The target, a DUF7660 domain-containing protein: MEQDLDALAARVVDHLDFADFVDTLAADSADHPENWENRSLETFLGAWGEFSRSAESWARNNGEEFPLKLTWRFLAEMLLIAREYE

The starting design, a 93-residue minibinder: MSERARRREAVLEELKAAVRRNPRMTVDELAELHQERLEELGTPSGKKIARAIKELREAGRATAETVSRAVGKINPHYGEVFEEALRVLEELQ

Folding the sequences together gives this model.
Amino acid sequence: MEQDLDALAARVVDHLDFADFVDTLAADSADHPENWENRSLETFLGAWGEFSRSAESWARNNGEEFPLKLTWRFLAEMLLIAREYE
Amino acid sequence: MSERARRREAVLEELKAAVRRNPRMTVDELAELHQERLEELGTPSGKKIARAIKELREAGRATAETVSRAVGKINPHYGEVFEEALRVLEELQ
């Protein structure tokens, strides 16, 4: 059963939702490697760091306030970004 | 320099070269080129960005601002690539 990971991340509210999301994301890495630009721990963390350095621009482009709130939902969204960020 | 940074620089240099060869290029033509280069990367992110640009162009809504914002919503660095190429174009016109 395929799930829309973007929609799933957007529905994350608390730590339990986040844990379930991460389990799903881990399964996605095994089941759909074609969706992953950043397939190693090194490149995944590197992409996350690169995104973080551009977070103010990202917030502006997405109509979000800066500094961004570090919510469970935003953590889930960042993991999805790190999966494919370049 | 990381592989991601090298890819972005390569795209930027291609856009700037194309602008210098055709200083009368329209914004729509520059957007089309950015779309094409991102599709050629073959990466998930590149395909997503290229799709966003294509949708704007097909709707007749591809302007400097709309393209920059649509790209930057996904990856601010590739939004900056487009903006820098656009600045070069504006200087030549």

The site was an acidic surface around the target's last residues, E84, Y85 and E86, flanked by a loop holding E37 and N38 and a helical stretch from A47 to N62. The structures and binding effects described here all came from prediction, and none was measured.

The binder met this surface in three places. On its first helix, R4, R7 and R8 formed salt bridges with target E37, E50 and E86. Around the start of its third helix, residues 43 to 48 lay against target N35, E37, E84 and E86. Binder residues 72 to 78, spanning the turn between the fourth and fifth helices, touched the target from S54 to N62 and at Y85 and E86. The starting sequence served as the initial working design, and every change below was made in the binder.

The first design combined G72D, in the fourth helix, with N75H, in the loop after it, and came out behind in the prediction. The backbone of G72 had hydrogen-bonded to target N61, while N75 had bonded to target Y85 and the backbone of E86. The new complex could not be modelled reliably. Histidine may have been a poor fit for those two bonds, or the added acid unwelcome, but the effects could not be separated.

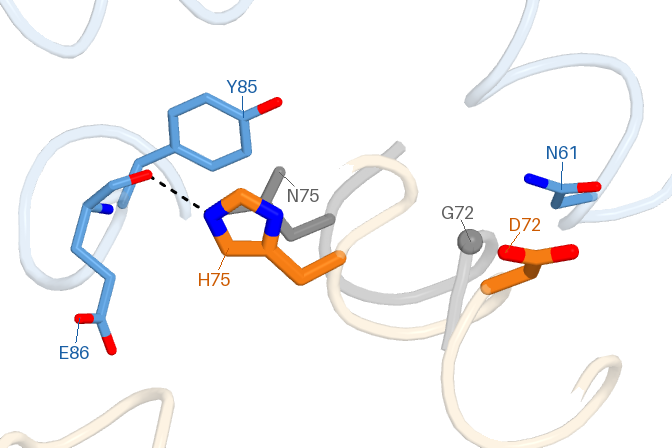
N75H and G72D beside target N61, Y85 and E86, with old side chains in gray, new ones in orange and target residues in blue. Dashes in these pictures mark polar contacts in a single prediction; the discussion ignores those that don't recur across predictions.

Pairing P44Y, at the start of the third helix, with G72Q gave a design inferior by the score. P44 had rested against target N35, and G72 had offered only its backbone to target N61. Both changes put long side chains where compact residues had been, so crowding was plausible, though the binder's placement was too uncertain to show it.

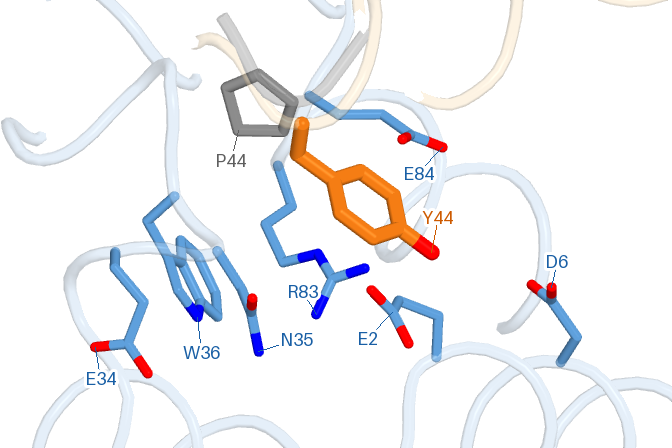
P44Y among target residues including E34, N35, W36 and E84.

H77D, alone in the fifth helix, came out ahead in the prediction and became the working design. The histidine had leaned on target Y85 and hydrogen-bonded to it. Aspartate kept a bond to Y85 and added one to target S54. Its carboxylate sat near the like charge of target E50, but a short acceptor serving two hydroxyl-bearing residues apparently outweighed that repulsion.

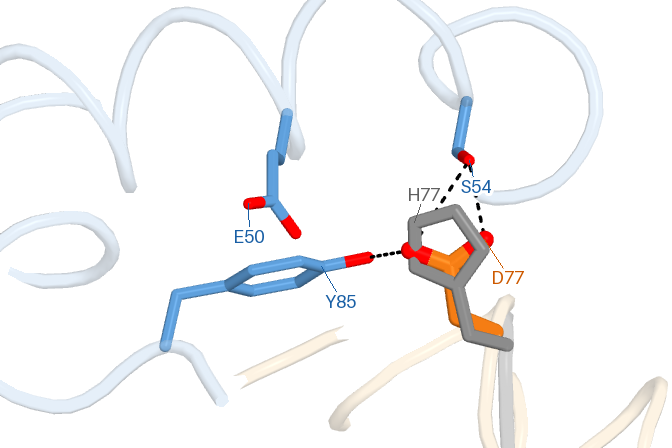
H77D with target E50, S54 and Y85.

With R7N in the first helix and P44A, the next design fell behind the working design in the prediction. R7 had formed a salt bridge with target E37, whereas the shorter, neutral asparagine made no lasting contact. A44 gave up the proline's contacts with target N35 and E37 for a backbone hydrogen bond to E37. That bond seemingly did not repay the lost charge pair and packing.

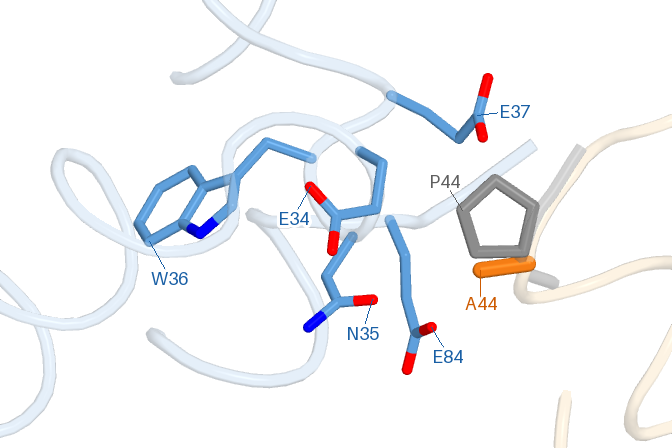
P44A near target E34, N35, W36, E37 and E84.

L41F, in the second helix, together with K48Y, in the third, was far inferior by the score. L41 had only grazed target E86, but K48 had formed a salt bridge with target E84, despite lying near the positive target R83. No dependable complex emerged. Tyrosine could not supply the lysine's charge, a likely cost, although the phenylalanine may also have contributed.

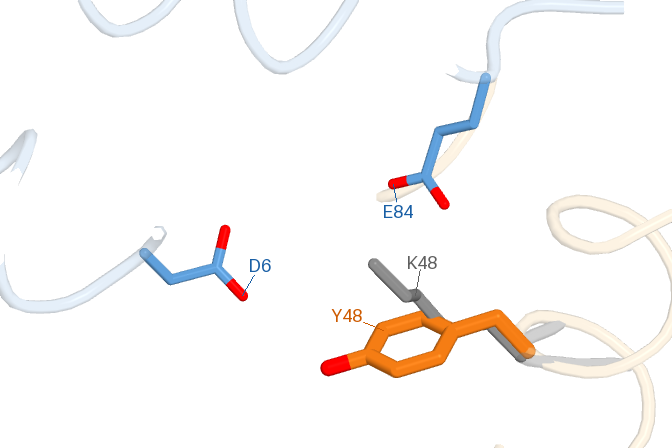
K48Y, overlaid on the working design's pose, with target D6 and E84.

A design carrying the neighbouring changes G72Y and K73H came out far behind in the prediction. Next to the G72 bond with target N61, K73 had made backbone hydrogen bonds to target W58 and N62 and had lain along N61 and N62. The model no longer settled on a binding arrangement, perhaps because two rigid rings hindered the close approach that backbone bonds require.

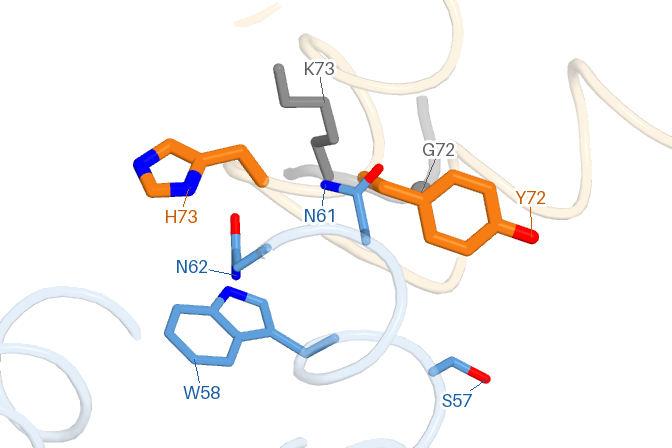
K73H and G72Y with target S57, W58, N61 and N62.

K73W with D77K also proved far inferior by the score, and left the binder without a well-defined position. Tryptophan replaced a flexible chain beside target N61 and N62 with a broad ring. Lysine at 77 might have complemented target E50, but it could not accept hydrogen bonds from target S54 and Y85 as aspartate could. Either change might have been responsible.

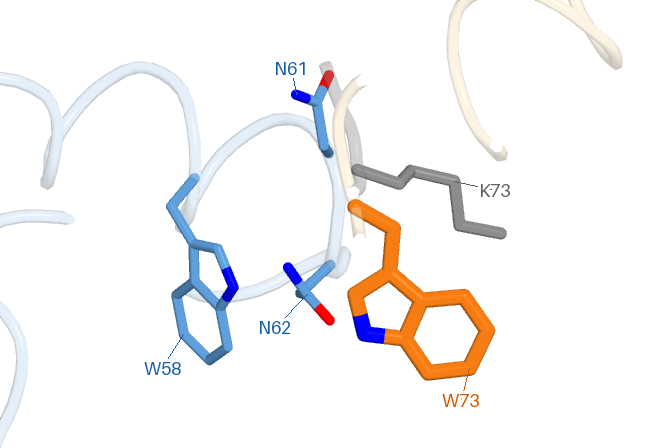
K73W with target W58, N61 and N62.

The design joining K73R to Y78R, in the fifth helix, was superior by the score, and both changes were carried forward. R73 preserved the lysine's backbone bonds and its contacts with target N61 and N62. Y78 had simply rested against target E86, whereas R78 formed a salt bridge with it. Binder R8 also gained contact with target E86, and binder D77 with target Y85. The new charge pair was the most evident explanation, though neither change was tested alone.

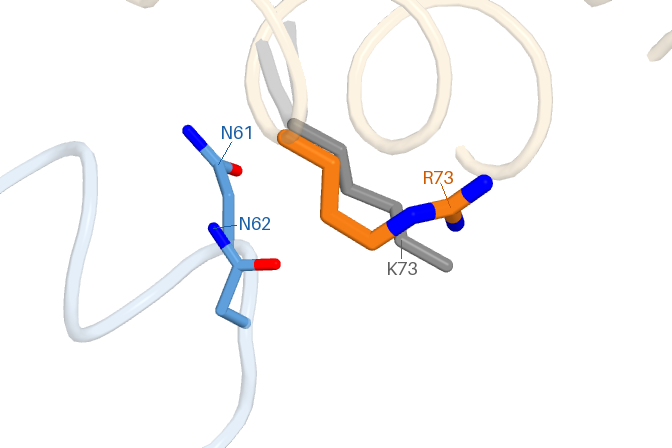
K73R beside target N61 and N62.

G72Y, made by itself, put the design far behind in the prediction. The tyrosine lay against target N61, but the backbone hydrogen bond to that residue was gone. Farther away, binder R8 lost touch with target E86 and binder S45 lost its bond to the backbone of target E84, while binder P44 gained contacts with target W36 and E37. This suggested that a side chain at 72 shifted the binder's seating, and that glycine suited the spot by leaving room.

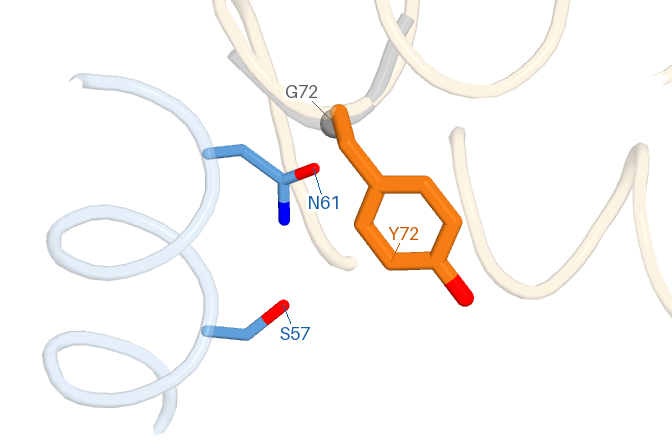
G72Y with target S57 and N61.

Next came R4F, in the first helix, with D77S, a combination far inferior by the score. R4 had hydrogen-bonded to target N38 and the backbones of target T43 and G46, formed a salt bridge with E50, and touched A47 and E86. Phenylalanine could make none of those polar interactions, and serine probably could not match the aspartate's bonds to both target S54 and Y85. The modelled complex was too uncertain to divide the blame.

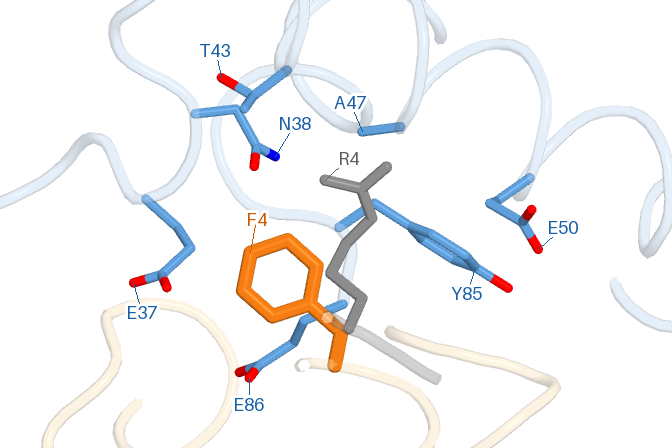
R4F among target residues including N38, T43, A47, E50 and E86.

R8K and P44L together came out far behind in the prediction, with no trustworthy binding geometry. R8 had paired with target E50 while touching E86, and P44 had sat against target N35. Lysine kept the charge but lacked arginine's reach and broad bonding group, and leucine removed a proline that may have steadied the start of its helix. The old contacts did not fully explain so large a drop.

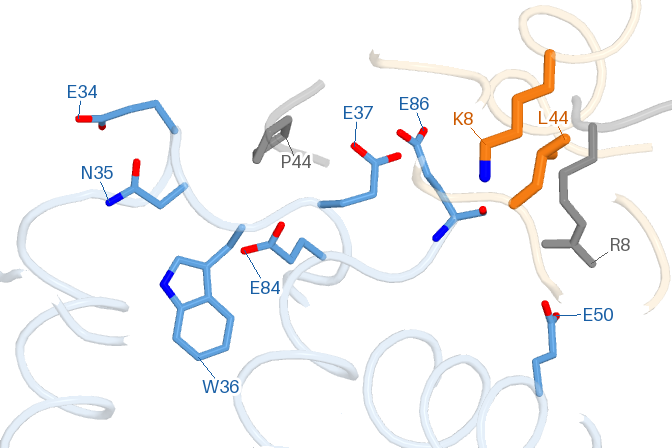
P44L and R8K, overlaid on the working design's pose, with target residues including N35, E37, E50 and E86.

Changing R73S and P76N at once left the design far inferior by the score. P76, at the start of the fifth helix, had nestled among target S54, S57, W58 and Y85, and R73 had stretched along target N61 and N62. The binder could not be placed with any assurance. Polar asparagine was probably a poor substitute for a proline ring between aromatic residues, and serine offered less surface than arginine.

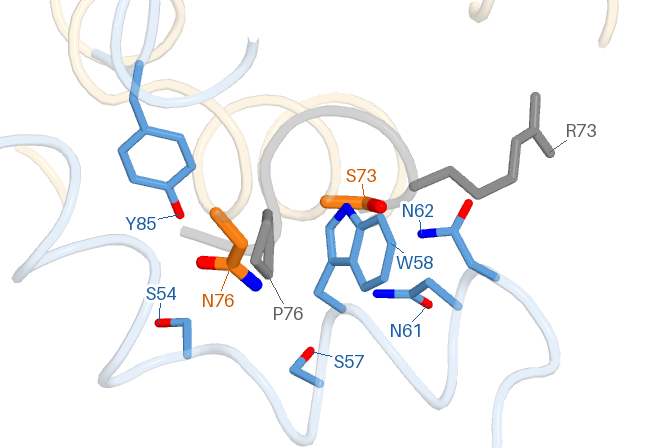
P76N and R73S, overlaid on the working design's pose, with target S54, S57, W58, N61, N62 and Y85.

G72S with R78Y, which restored the original tyrosine, came out behind in the prediction. Even the small serine touched target N61 without keeping the glycine's backbone bond, and position 78 went from a salt bridge with target E86 to simple contact. Binder R7 picked up a salt bridge to E86, but the contacts of binder R8 with E86 and binder D77 with target Y85 lapsed. The result was consistent with a preference for both G72 and R78, without isolating either.

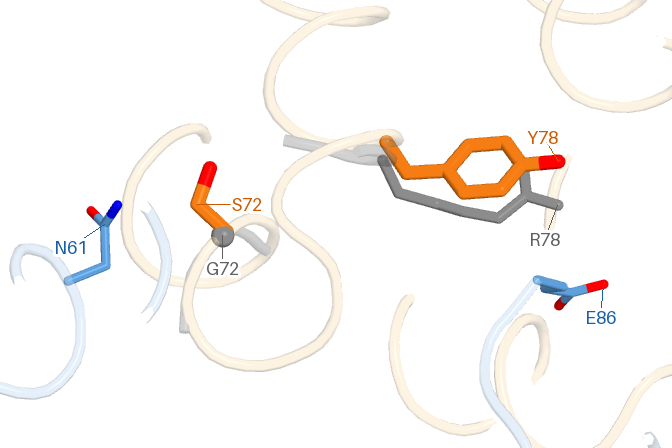
G72S and R78Y with target N61 and E86.

The design with R4L and G46K, in the third helix, was far inferior by the score and yielded no credible complex. Leucine could not sustain the R4 bonds around target N38 and E50. Binder G46 had hydrogen-bonded to target E86 through its backbone, and a lysine there, though complementary in charge, may have obstructed that approach.

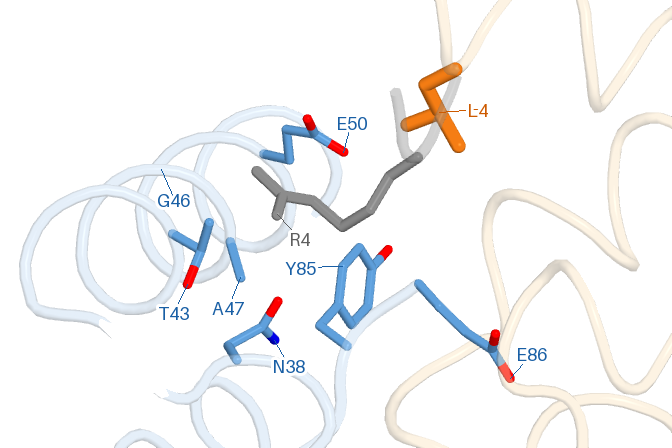
R4L, overlaid on the working design's pose, with target residues including N38, T43, G46, E50 and E86.

R4K on its own came out behind in the prediction. The lysine still bonded to target N38, touched E37 and E86, and found the backbone of Y85. However, it lost the salt bridge to target E50 and the bonds to the backbones of target T43 and G46. Binder S2 and R8 also let go of E50, while binder R7 gained a salt bridge with target E86. Positive charge alone was apparently insufficient, probably because arginine's guanidinium group could serve more partners at once.

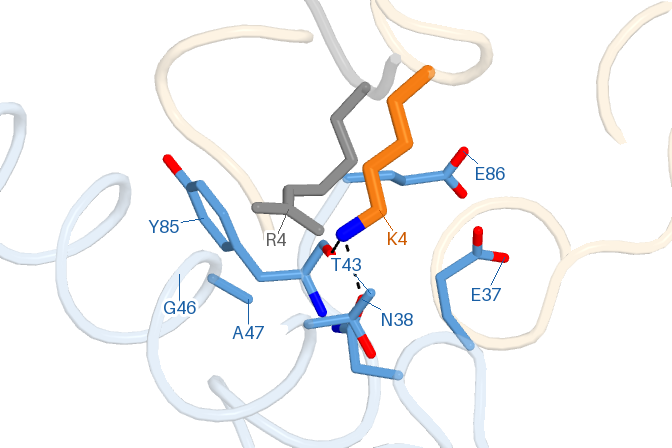
R4K with target residues including E37, N38, Y85 and E86.

By the score, P44D combined with R73L was far inferior to the working design. Aspartate brought a negative charge to the proline's place by target N35, amid several target glutamates. Leucine replaced a long basic chain with a branched, nonpolar one beside target N61 and N62. Both were plausible mismatches, but the predicted arrangement was too doubtful to confirm either.

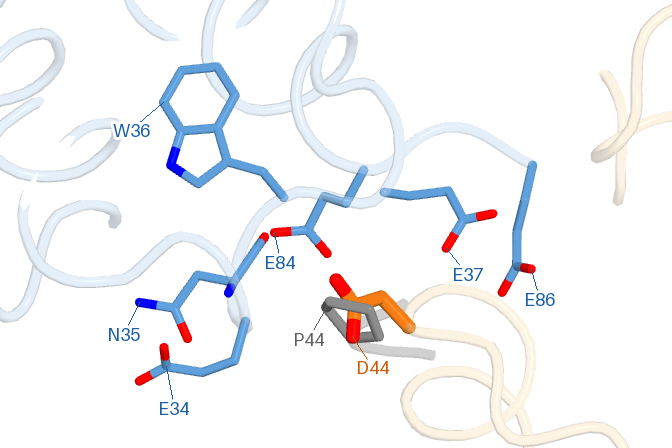
P44D, overlaid on the working design's pose, with target residues including E34, N35, E37 and E84.

R4E alongside P44Y finished far behind in the prediction, again without a reliable complex. Glutamate reversed the charge that had paired with target E50 and removed the arginine's hydrogen-bond donors, so repulsion was likely. The tyrosine added bulk near target N35, with a cost that remained unknown.

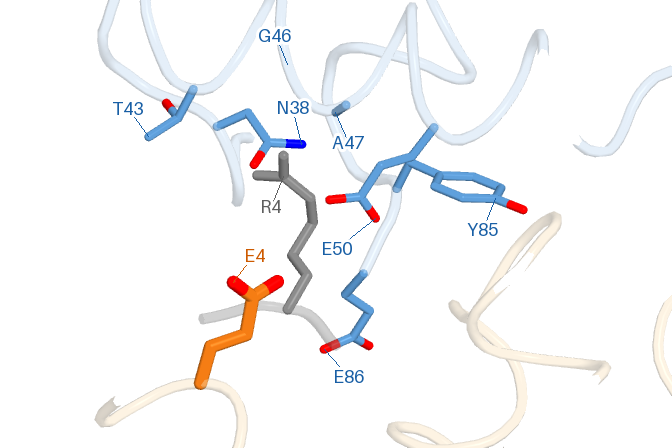
R4E, overlaid on the working design's pose, with target residues including N38, A47, E50 and E86.

Introducing G72W and D77H produced a design far inferior by the score, whose position on the target was unresolved. Tryptophan put a large ring where glycine had bonded to target N61, and histidine undid the aspartate that had linked target S54 and Y85. Earlier single changes had favored glycine and aspartate at these positions, so both probably contributed.

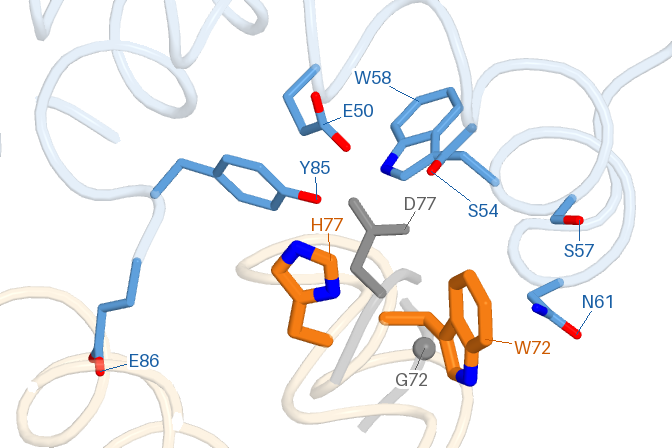
D77H and G72W with target residues including E50, S54, N61 and Y85.

L41R with S45T, in the third helix, came out ahead in the prediction, and both changes entered the working design. R41 made no persistent target contact, where leucine had brushed target E86. T45 kept the serine's bond to the backbone of target E84 and traded a hydrogen bond with E86 for one with the E84 side chain, while still touching E86. Binder P44 and K48 gained contacts with target E84, and binder T43 lost one with target E37. A closer fit around E84 may have explained the gain, though the arginine's charge could also have helped from a distance.

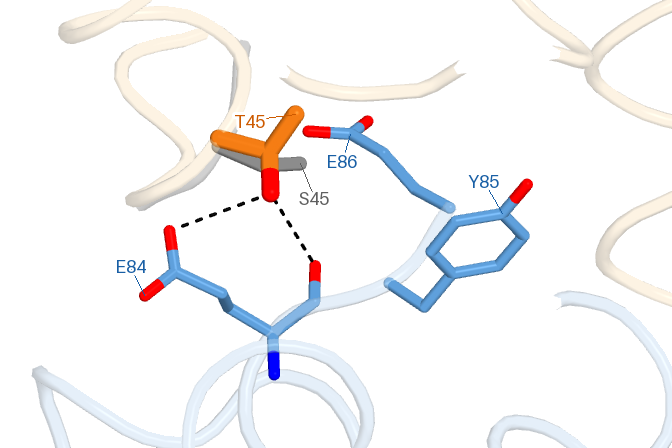
S45T with target E84, Y85 and E86.

That design was the best overall, and came out far ahead of the start in the prediction, with a confidently modelled interface. It carried L41R, S45T, K73R, H77D and Y78R.

Its sequence: MSERARRREAVLEELKAAVRRNPRMTVDELAELHQERLEERGTPTGKKIARAIKELREAGRATAETVSRAVGRINPDRGEVFEEALRVLEELQ

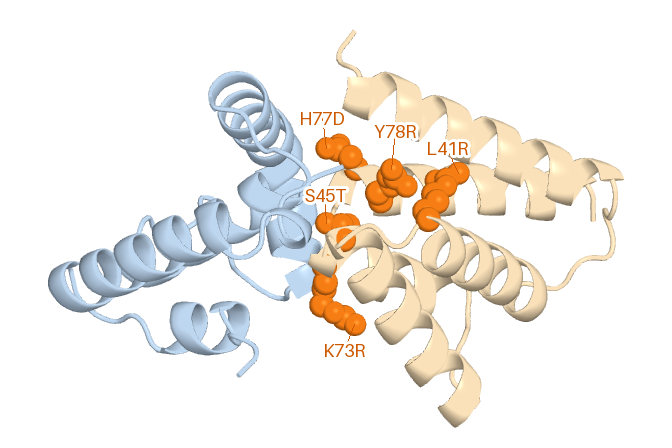
The whole final complex, with the target in pale blue, the binder in pale orange and side chains that differ from the start as orange spheres.

For this target, the predictions favored basic side chains placed against specific glutamates. Binder R4 tied target E50 to N38 and nearby backbone, and even lysine was an inferior substitute. Binder R7 paired with target E37, R8 with E50, K48 with D6 and E84, and R78 with E86, though these were only changed in pairs. Among these basic residues, a short acid was favored at binder position 77, where aspartate bonded to target S54 and Y85.

The predictions also favored compact residues where the chains came closest. The clearest case was binder G72 against target N61, with weaker evidence for G46 against target E86 and for P44 and P76 at the starts of their helices. The best design had small polar side chains at binder T45 and N75, bonding to target E84 and Y85 respectively, and a long basic chain at 73 along target N61 and N62.

The changes to avoid, on these predictions, were replacing R4 or D77, adding a side chain at 72, and giving up salt bridges to the target's glutamates. Every design that introduced an aromatic ring came out behind, although most also carried a second change.